Some protein surfaces offer a binder a greasy pocket. This one offers mostly charge and rings. The target is the N-terminal domain of a PadR-family transcription regulator from Lactobacillaceae, and the patch in question is crowded with arginines, with a lysine alongside, two tyrosines that can be packed against, and a glutamate whose negative charge sits among all that positive. The chemical problem is how to serve such a mixed surface with one small set of helices. The structures here are computed models, and every effect on binding comes from a computed score of the interface, not from an experiment.

The target domain: MAIQMSSELLDGCVLAVLDQEDYYGYALTQRIQATISVSESTLYPVLRRLKNNQFVTTYDQPYQGRNRRYYQITAQGRDELTRIRQDWVIFQANIDALLKER

The starting binder, a 71-residue helical miniprotein: SLEYYEQFFNPRQRRQLRRVLELLRNGQAADAYDDAVELLDDIVDDGMNETAMAFMFQIMREIEEQLRRSQ

Predicted starting complex, target first:
Amino acid sequence: MAIQMSSELLDGCVLAVLDQEDYYGYALTQRIQATISVSESTLYPVLRRLKNNQFVTTYDQPYQGRNRRYYQITAQGRDELTRIRQDWVIFQANIDALLKER
Amino acid sequence: SLEYYEQFFNPRQRRQLRRVLELLRNGQAADAYDDAVELLDDIVDDGMNETAMAFMFQIMREIEEQLRRSQ
């Protein structure tokens, strides 16, 4: 990706995906990667930050003799997602004002 | 080497590490990823040994490469 994404935008992308349904780690990574180019090693710190800030919680489910750790957005996480969406609207408008041809 | 890095993991974490590496060697990168995330969480919760974390991120890059090859 030539234009770098901020940590705030990565947080928002992950929260937006989880707002639609819960995902376990690999499935969440695949869902994000279907839309934006990010590595697994970049996503793990994002998930850790979201959990530490209580925007996301986890629960474990056994699957075929192995554990799957699911991520779930919290009420606080939905509030943060709303804030990020509002910031994005302003940010996008400001960038468009400079980058779009007039 | 693996033997050098194991000293930075407790016995439970070493078993988890060996399981991750076995899955990766067997071409099961998706399963390796899920187990690696669980191990990373355990390392962070246990006081976040920096050498163990660095090694796990090296393993994550190998997992990434294998997943990319299987696409």

Most of the binder's contacts come from helix 3, with helix 4 beside it. Each mutant below is compared with the template, meaning the best design so far.

Is it true that E64N would leave predicted binding to the target unaffected? E64 sits on helix 4 of the binder. Its side chain hydrogen-bonds to the backbone of the target's E40 and S41 and to the S41 side chain, and it packs against E40, a residue of the same charge. No, binding is predicted to rise. N64 hydrogen-bonds to the target's Q33 and E40 instead. A plausible reason is that asparagine keeps the polarity but drops the negative charge that faced E40. Elsewhere, the binder's D41 gains a salt bridge with K51, while E38 and D34 each lose a contact. N64 joins the template.

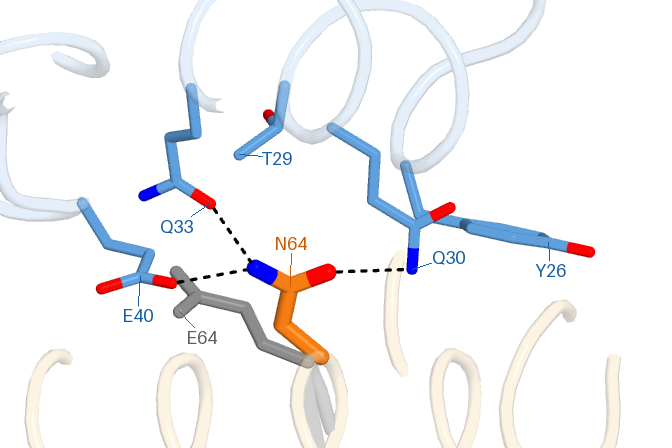
E64N, with the old side chain in gray, the new one in orange and the target's Y26, T29, Q30, Q33 and E40 in blue, the old binder laid onto the new pose. These views use one predicted model apiece and draw its polar contacts as dashes; the discussion ignores those that don't recur across predictions.

A short answer, if you would be so kind: what is the expected effect of L40I on binding? L40, on helix 3, packs against the ring of the target's Y44. The mutation swaps one greasy side chain for another of the same size but a different shape. It is expected to diminish binding. I40 still packs on Y44, yet the backbone hydrogen bond from the binder's D41 to Y44 is gone, as is the packing of the binder's R61 on E40. Perhaps isoleucine, branched closer to the backbone, fits less well here. The template keeps L40.

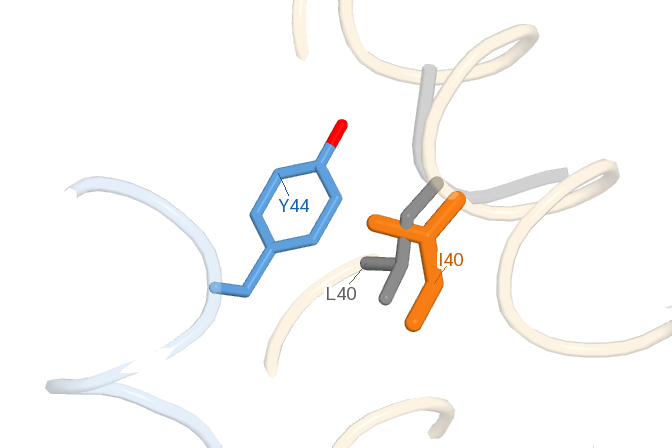
L40I, drawn with the target's Y44.

I'm curious whether V44E and M60R, made together, are predicted to leave the target bound more firmly than the template does. V44, on helix 3, packs on the target's Y44 and R48; M60, on helix 4, packs on E40. Each mutation puts a charge near an opposite one. No, the prediction is much less firm binding. The opposite charges do pair up in the model: E44 forms a salt bridge with R48, and R60 forms one with E40. These contacts don't explain the large loss, and the double mutant can't say which mutation is responsible. Neither is kept.

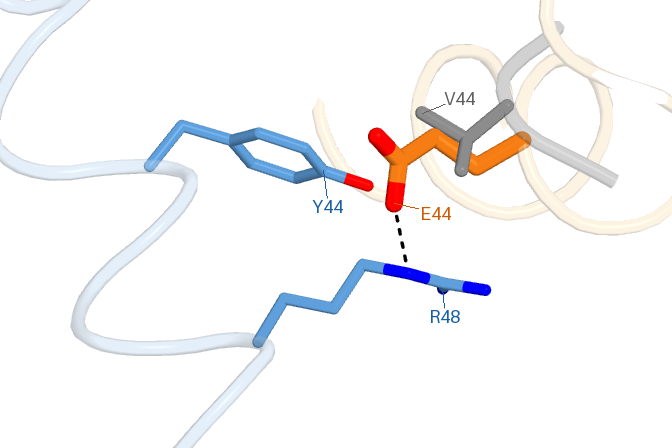
V44E, from the double mutant with M60R, drawn with the target's Y44 and R48.

Would Q28H together with D31S be a step backward for this binder? Q28 lies in the loop before helix 3 and makes only slight contact with the target's R66. D31, near the start of helix 3, packs on R66 and forms a salt bridge with it. The computed answer is more like standing still. H28 now packs on R66, while S31 is left with only marginal contact to R66 and N67. Perhaps the histidine's packing makes up for the lost salt bridge, but the pair can't separate the two effects, and the template stands.

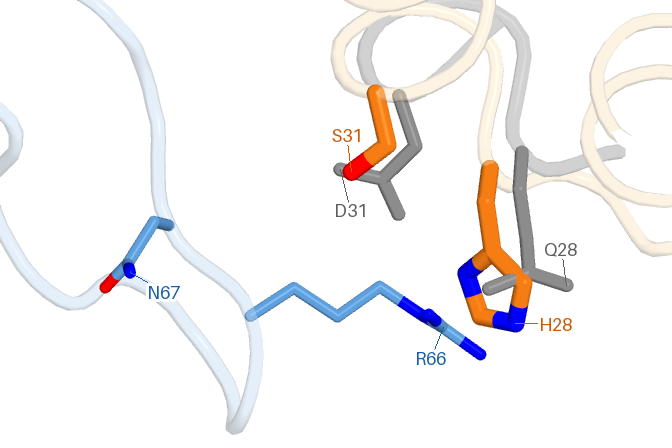
Q28H and D31S, drawn with the target's R66 and N67.

I'd be much obliged to know whether M60R, on its own, improves the binder's predicted affinity for the target. M60 is the helix 4 methionine that packs on E40, and the mutation replaces a flexible, uncharged side chain with a longer, positively charged one. No, affinity is predicted to drop sharply. The model no longer places the binder with any confidence, so there are no new contacts to interpret. By prediction, then, M60R is harmful even without V44E, which makes it a likely contributor to the double mutant's loss. What V44E does alone remains unknown. M60 stays.

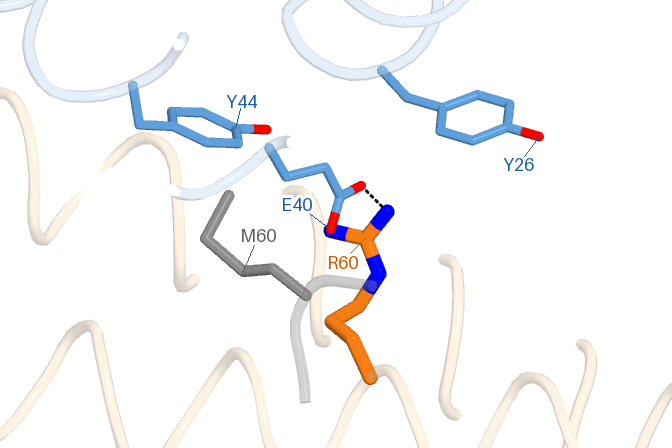
M60R as a single mutation, drawn with the target's Y26, E40 and Y44.

Does R68V damage the interface between binder and target? This is the binder's own R68, near the end of helix 4, not the target residue with the same name and number. It hydrogen-bonds to the target's Q33. The mutation trades a long, charged side chain for a short, greasy one. No, binding is predicted to hold. V68 comes only loosely near Y26 and Q30, and a hydrogen bond from the binder's Q71 to Q30 disappears as well. The likely inference is that these polar contacts contribute little. With nothing gained, the template keeps R68.

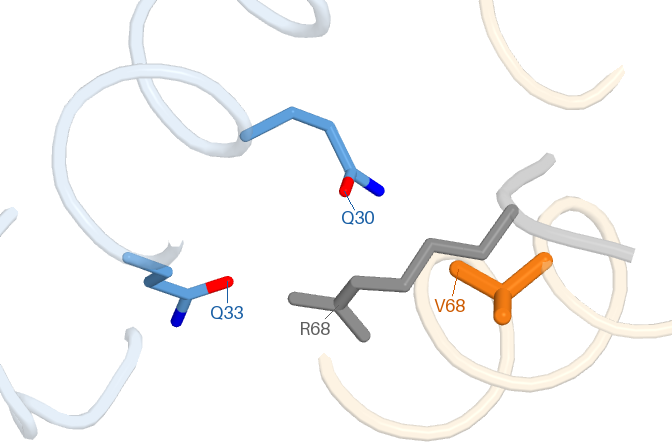
R68V on the binder, drawn with the target's Q30 and Q33.

Is it true that E38W would leave predicted binding unaffected? E38, on helix 3, forms a salt bridge with the target's R69. Tryptophan gives up that charge for a broad aromatic surface, which can also sit well against an arginine. No, binding is predicted to drop. W38 does pack on R69, and the binder's D34 and D41 pick up salt bridges with the target's R68 and R69. But D41 loses its packing on Y44 and its salt bridge with K51. The likely reason is that a negative charge suits R69 better than a bulky ring does. E38 remains in the template.

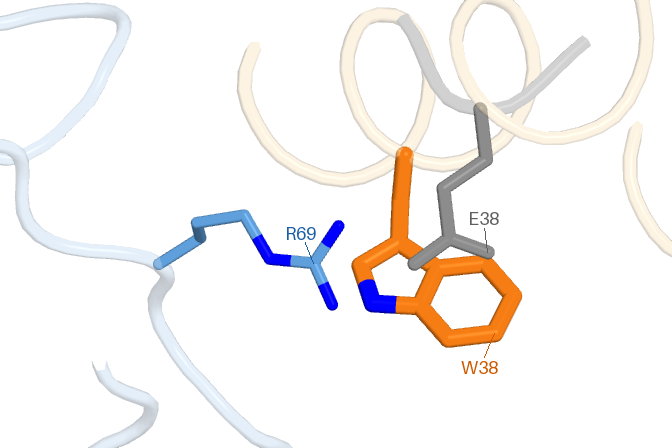
E38W, drawn with the target's R69.

What, in short, is the expected effect of Y33A on binding? Y33 is a helix 3 tyrosine that packs on the target's G25 and Y26 and hydrogen-bonds to T29. Alanine removes both the ring and the hydroxyl. The mutation is expected to diminish binding. A33 makes no steady contact with the target, and the binder settles into a different pose. The simplest inference is that the tyrosine's packing and hydrogen bond help hold the binder in place, and a small methyl group can't stand in for them. Y33 stays.

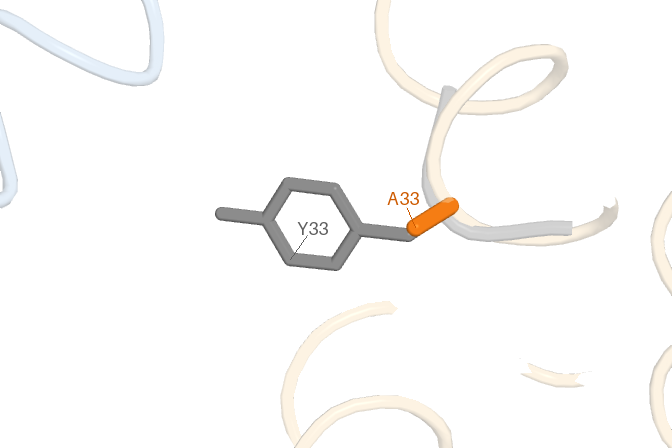
Y33A, with the old binder laid onto the new pose; no target residue is close enough to be drawn.

Is Q28R predicted to leave the target bound more firmly than the template does? Q28, in the loop before helix 3, still has only slight contact with the target's R66. The mutation places a positive charge near another positive charge. Yes, more firmly, according to the prediction. R28 does sit close to R66, like charge facing like, and the binder's D31 loses its salt bridge with R66. The binder's N64, meanwhile, gains a hydrogen bond to Y26. The local contacts don't explain the improvement, and it would be a stretch to credit the distant hydrogen bond. R28 is carried forward all the same.

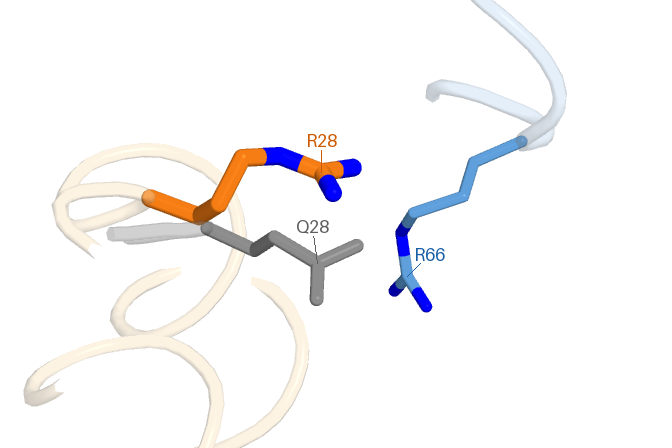
Q28R, drawn with the target's R66.

Would A29G together with D35N be a step backward? A29, at the start of helix 3, has no steady contact with the target. D35, further along the same helix, forms a salt bridge with R66. No, the pair is predicted to be a step forward. G29 still touches nothing steadily, and N35 keeps only a slight contact with R66, so a salt bridge has gone and binding is nevertheless predicted to improve. The contacts don't explain why, and with the two mutations made together, neither can claim the credit. Both enter the template.

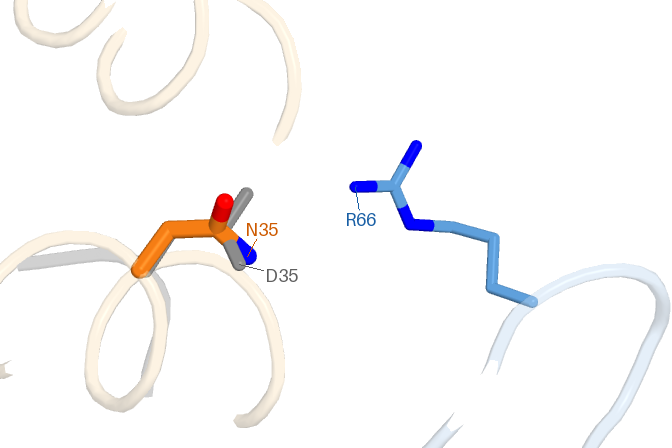
D35N, from the double mutant with A29G, drawn with the target's R66.

Would L40H improve the predicted affinity of this binder for the target? L40 is the helix 3 leucine packed on Y44. Histidine keeps a ring that could lie against the tyrosine, but it is far more polar. No, affinity is predicted to fall heavily, and the model finds no pose it can trust. Taken with the milder loss from L40I, this suggests that the position wants a greasy side chain, and leucine's shape in particular. L40 stays.

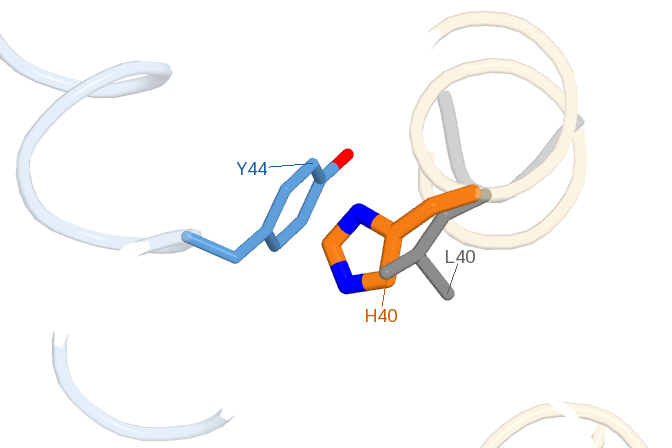
L40H, laid onto the template's pose and drawn with the target's Y44.

Do V37Q and D41L together damage the interface? Both positions are on helix 3 and meet Y44. V37 packs on it. D41 packs on it too, hydrogen-bonds to it through both backbone and side chain, and forms salt bridges with R48 and K51. Yes, binding is predicted to suffer badly, and no reliable pose remains. Leucine can't pair with R48 or K51, and glutamine is a polar replacement for a greasy contact, so either change could plausibly hurt. The double mutant doesn't divide the blame. The template keeps both residues.

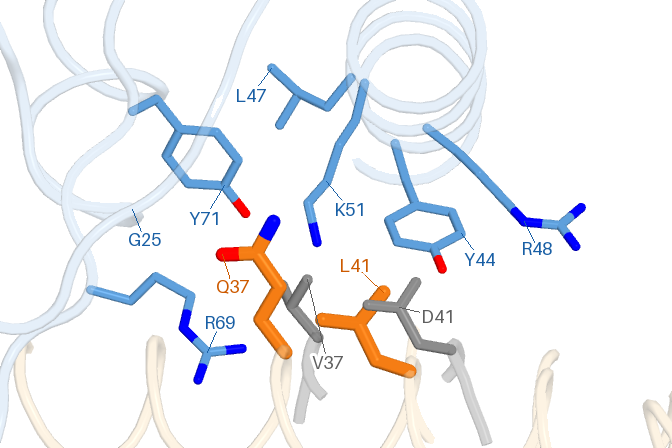
V37Q and D41L, drawn with target residues including Y44, R48 and K51.

Is it true that F57Y would leave predicted binding unaffected? F57, on helix 4, packs on the target's E40, S41 and Y44. Tyrosine keeps the aromatic ring and adds a hydroxyl. Yes, binding is predicted to be essentially unaffected. Y57 packs on the same three residues, and no hydrogen bond shows up for the added hydroxyl. It seems likely that the ring does the work here. F57 stays, since the swap brings no gain.

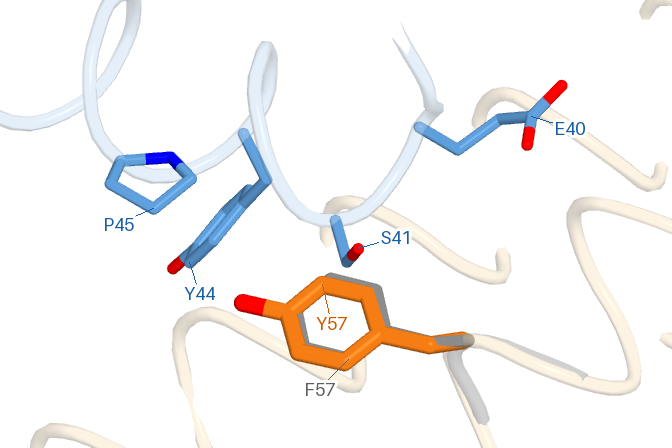
F57Y, drawn with the target's E40, S41, Y44 and P45.

And the expected effect of L67Y on binding, briefly? L67, toward the end of helix 4, packs on the target's Y26. The mutation would set ring against ring. It is expected to diminish binding. Y67 still packs on Y26, so the listed contacts don't explain the loss. The larger, more polar side chain may simply fit less comfortably than leucine, but that is a guess. L67 remains.

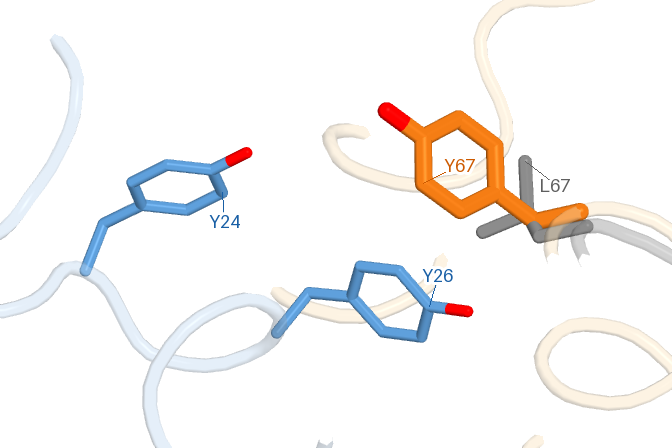
L67Y, drawn with the target's Y24 and Y26.

Is D31S, this time without a change at position 28, predicted to leave the target bound more firmly? In the current template, D31 forms its salt bridge with the target's R68 rather than R66. No, just as firmly, by prediction. S31 makes no steady contact with the target, so the salt bridge disappears at no visible cost. The likely inference is that this charge pair adds little. The template keeps D31.

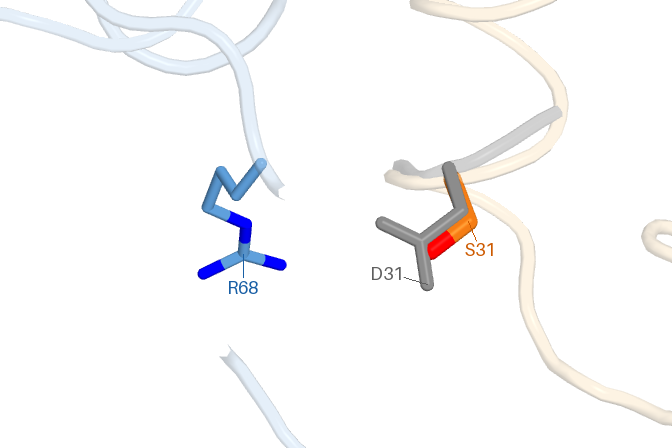
D31S, drawn with the target's R68.

Would M60Y be a step backward? M60 packs on the target's E40, and tyrosine offers an uncharged ring in place of the flexible methionine. Yes, binding is predicted to worsen greatly. Y60 still packs on E40, but neighbors shift: the binder's A30 moves its packing from Y26 to the target's R68, and Y33 loses its packing on T29. Arginine fared badly here too, and both replacements are larger than methionine, so limited room is a reasonable inference. M60 stays.

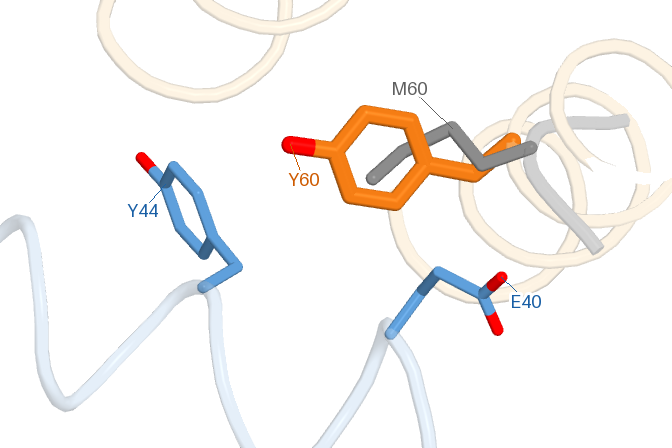
M60Y, drawn with the target's E40 and Y44.

The best design is therefore the template that carries E64N, Q28R, A29G and D35N, and it is predicted to bind far better than the starting binder.

The best design: SLEYYEQFFNPRQRRQLRRVLELLRNGRGADAYDNAVELLDDIVDDGMNETAMAFMFQIMREINEQLRRSQ

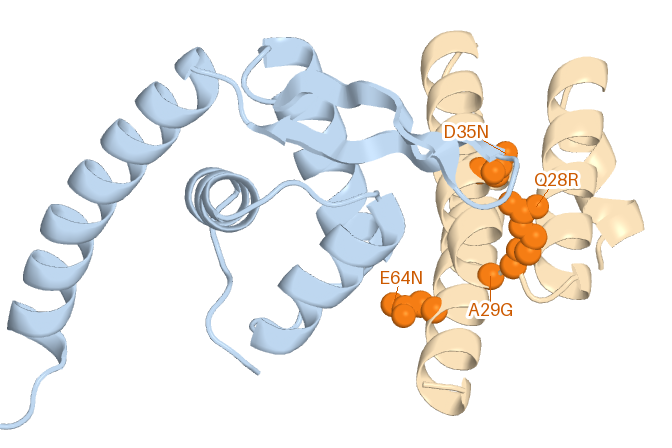
The whole complex, with the target in pale blue, the binder in pale orange and the side chains that differ from the start as orange spheres.

So what does this target want from a binder? Around Y44, the predictions favor leucine at position 40 and an aromatic ring at 57. They also favor keeping V37 and D41 as they are, though those two were only changed together. Around Y26, they favor tyrosine at 33, which also reaches T29, and leucine at 67. Beside E40, they favor a neutral, polar asparagine at 64 over glutamate, and methionine at 60 over either a charged arginine or a bulky tyrosine.

Opposite charge helps selectively. A glutamate at 38, facing R69, looks worth keeping, but an acid at 31 looks dispensable, and losing the one at 35 is part of a predicted improvement shared with A29G. Arginine at 28 is favored despite its nearness to R66, for reasons the contacts don't show. The thing to avoid is trading a well-packed side chain for a salt bridge that merely looks good: M60R forms one with E40 in the double mutant, and the predicted binding still collapses.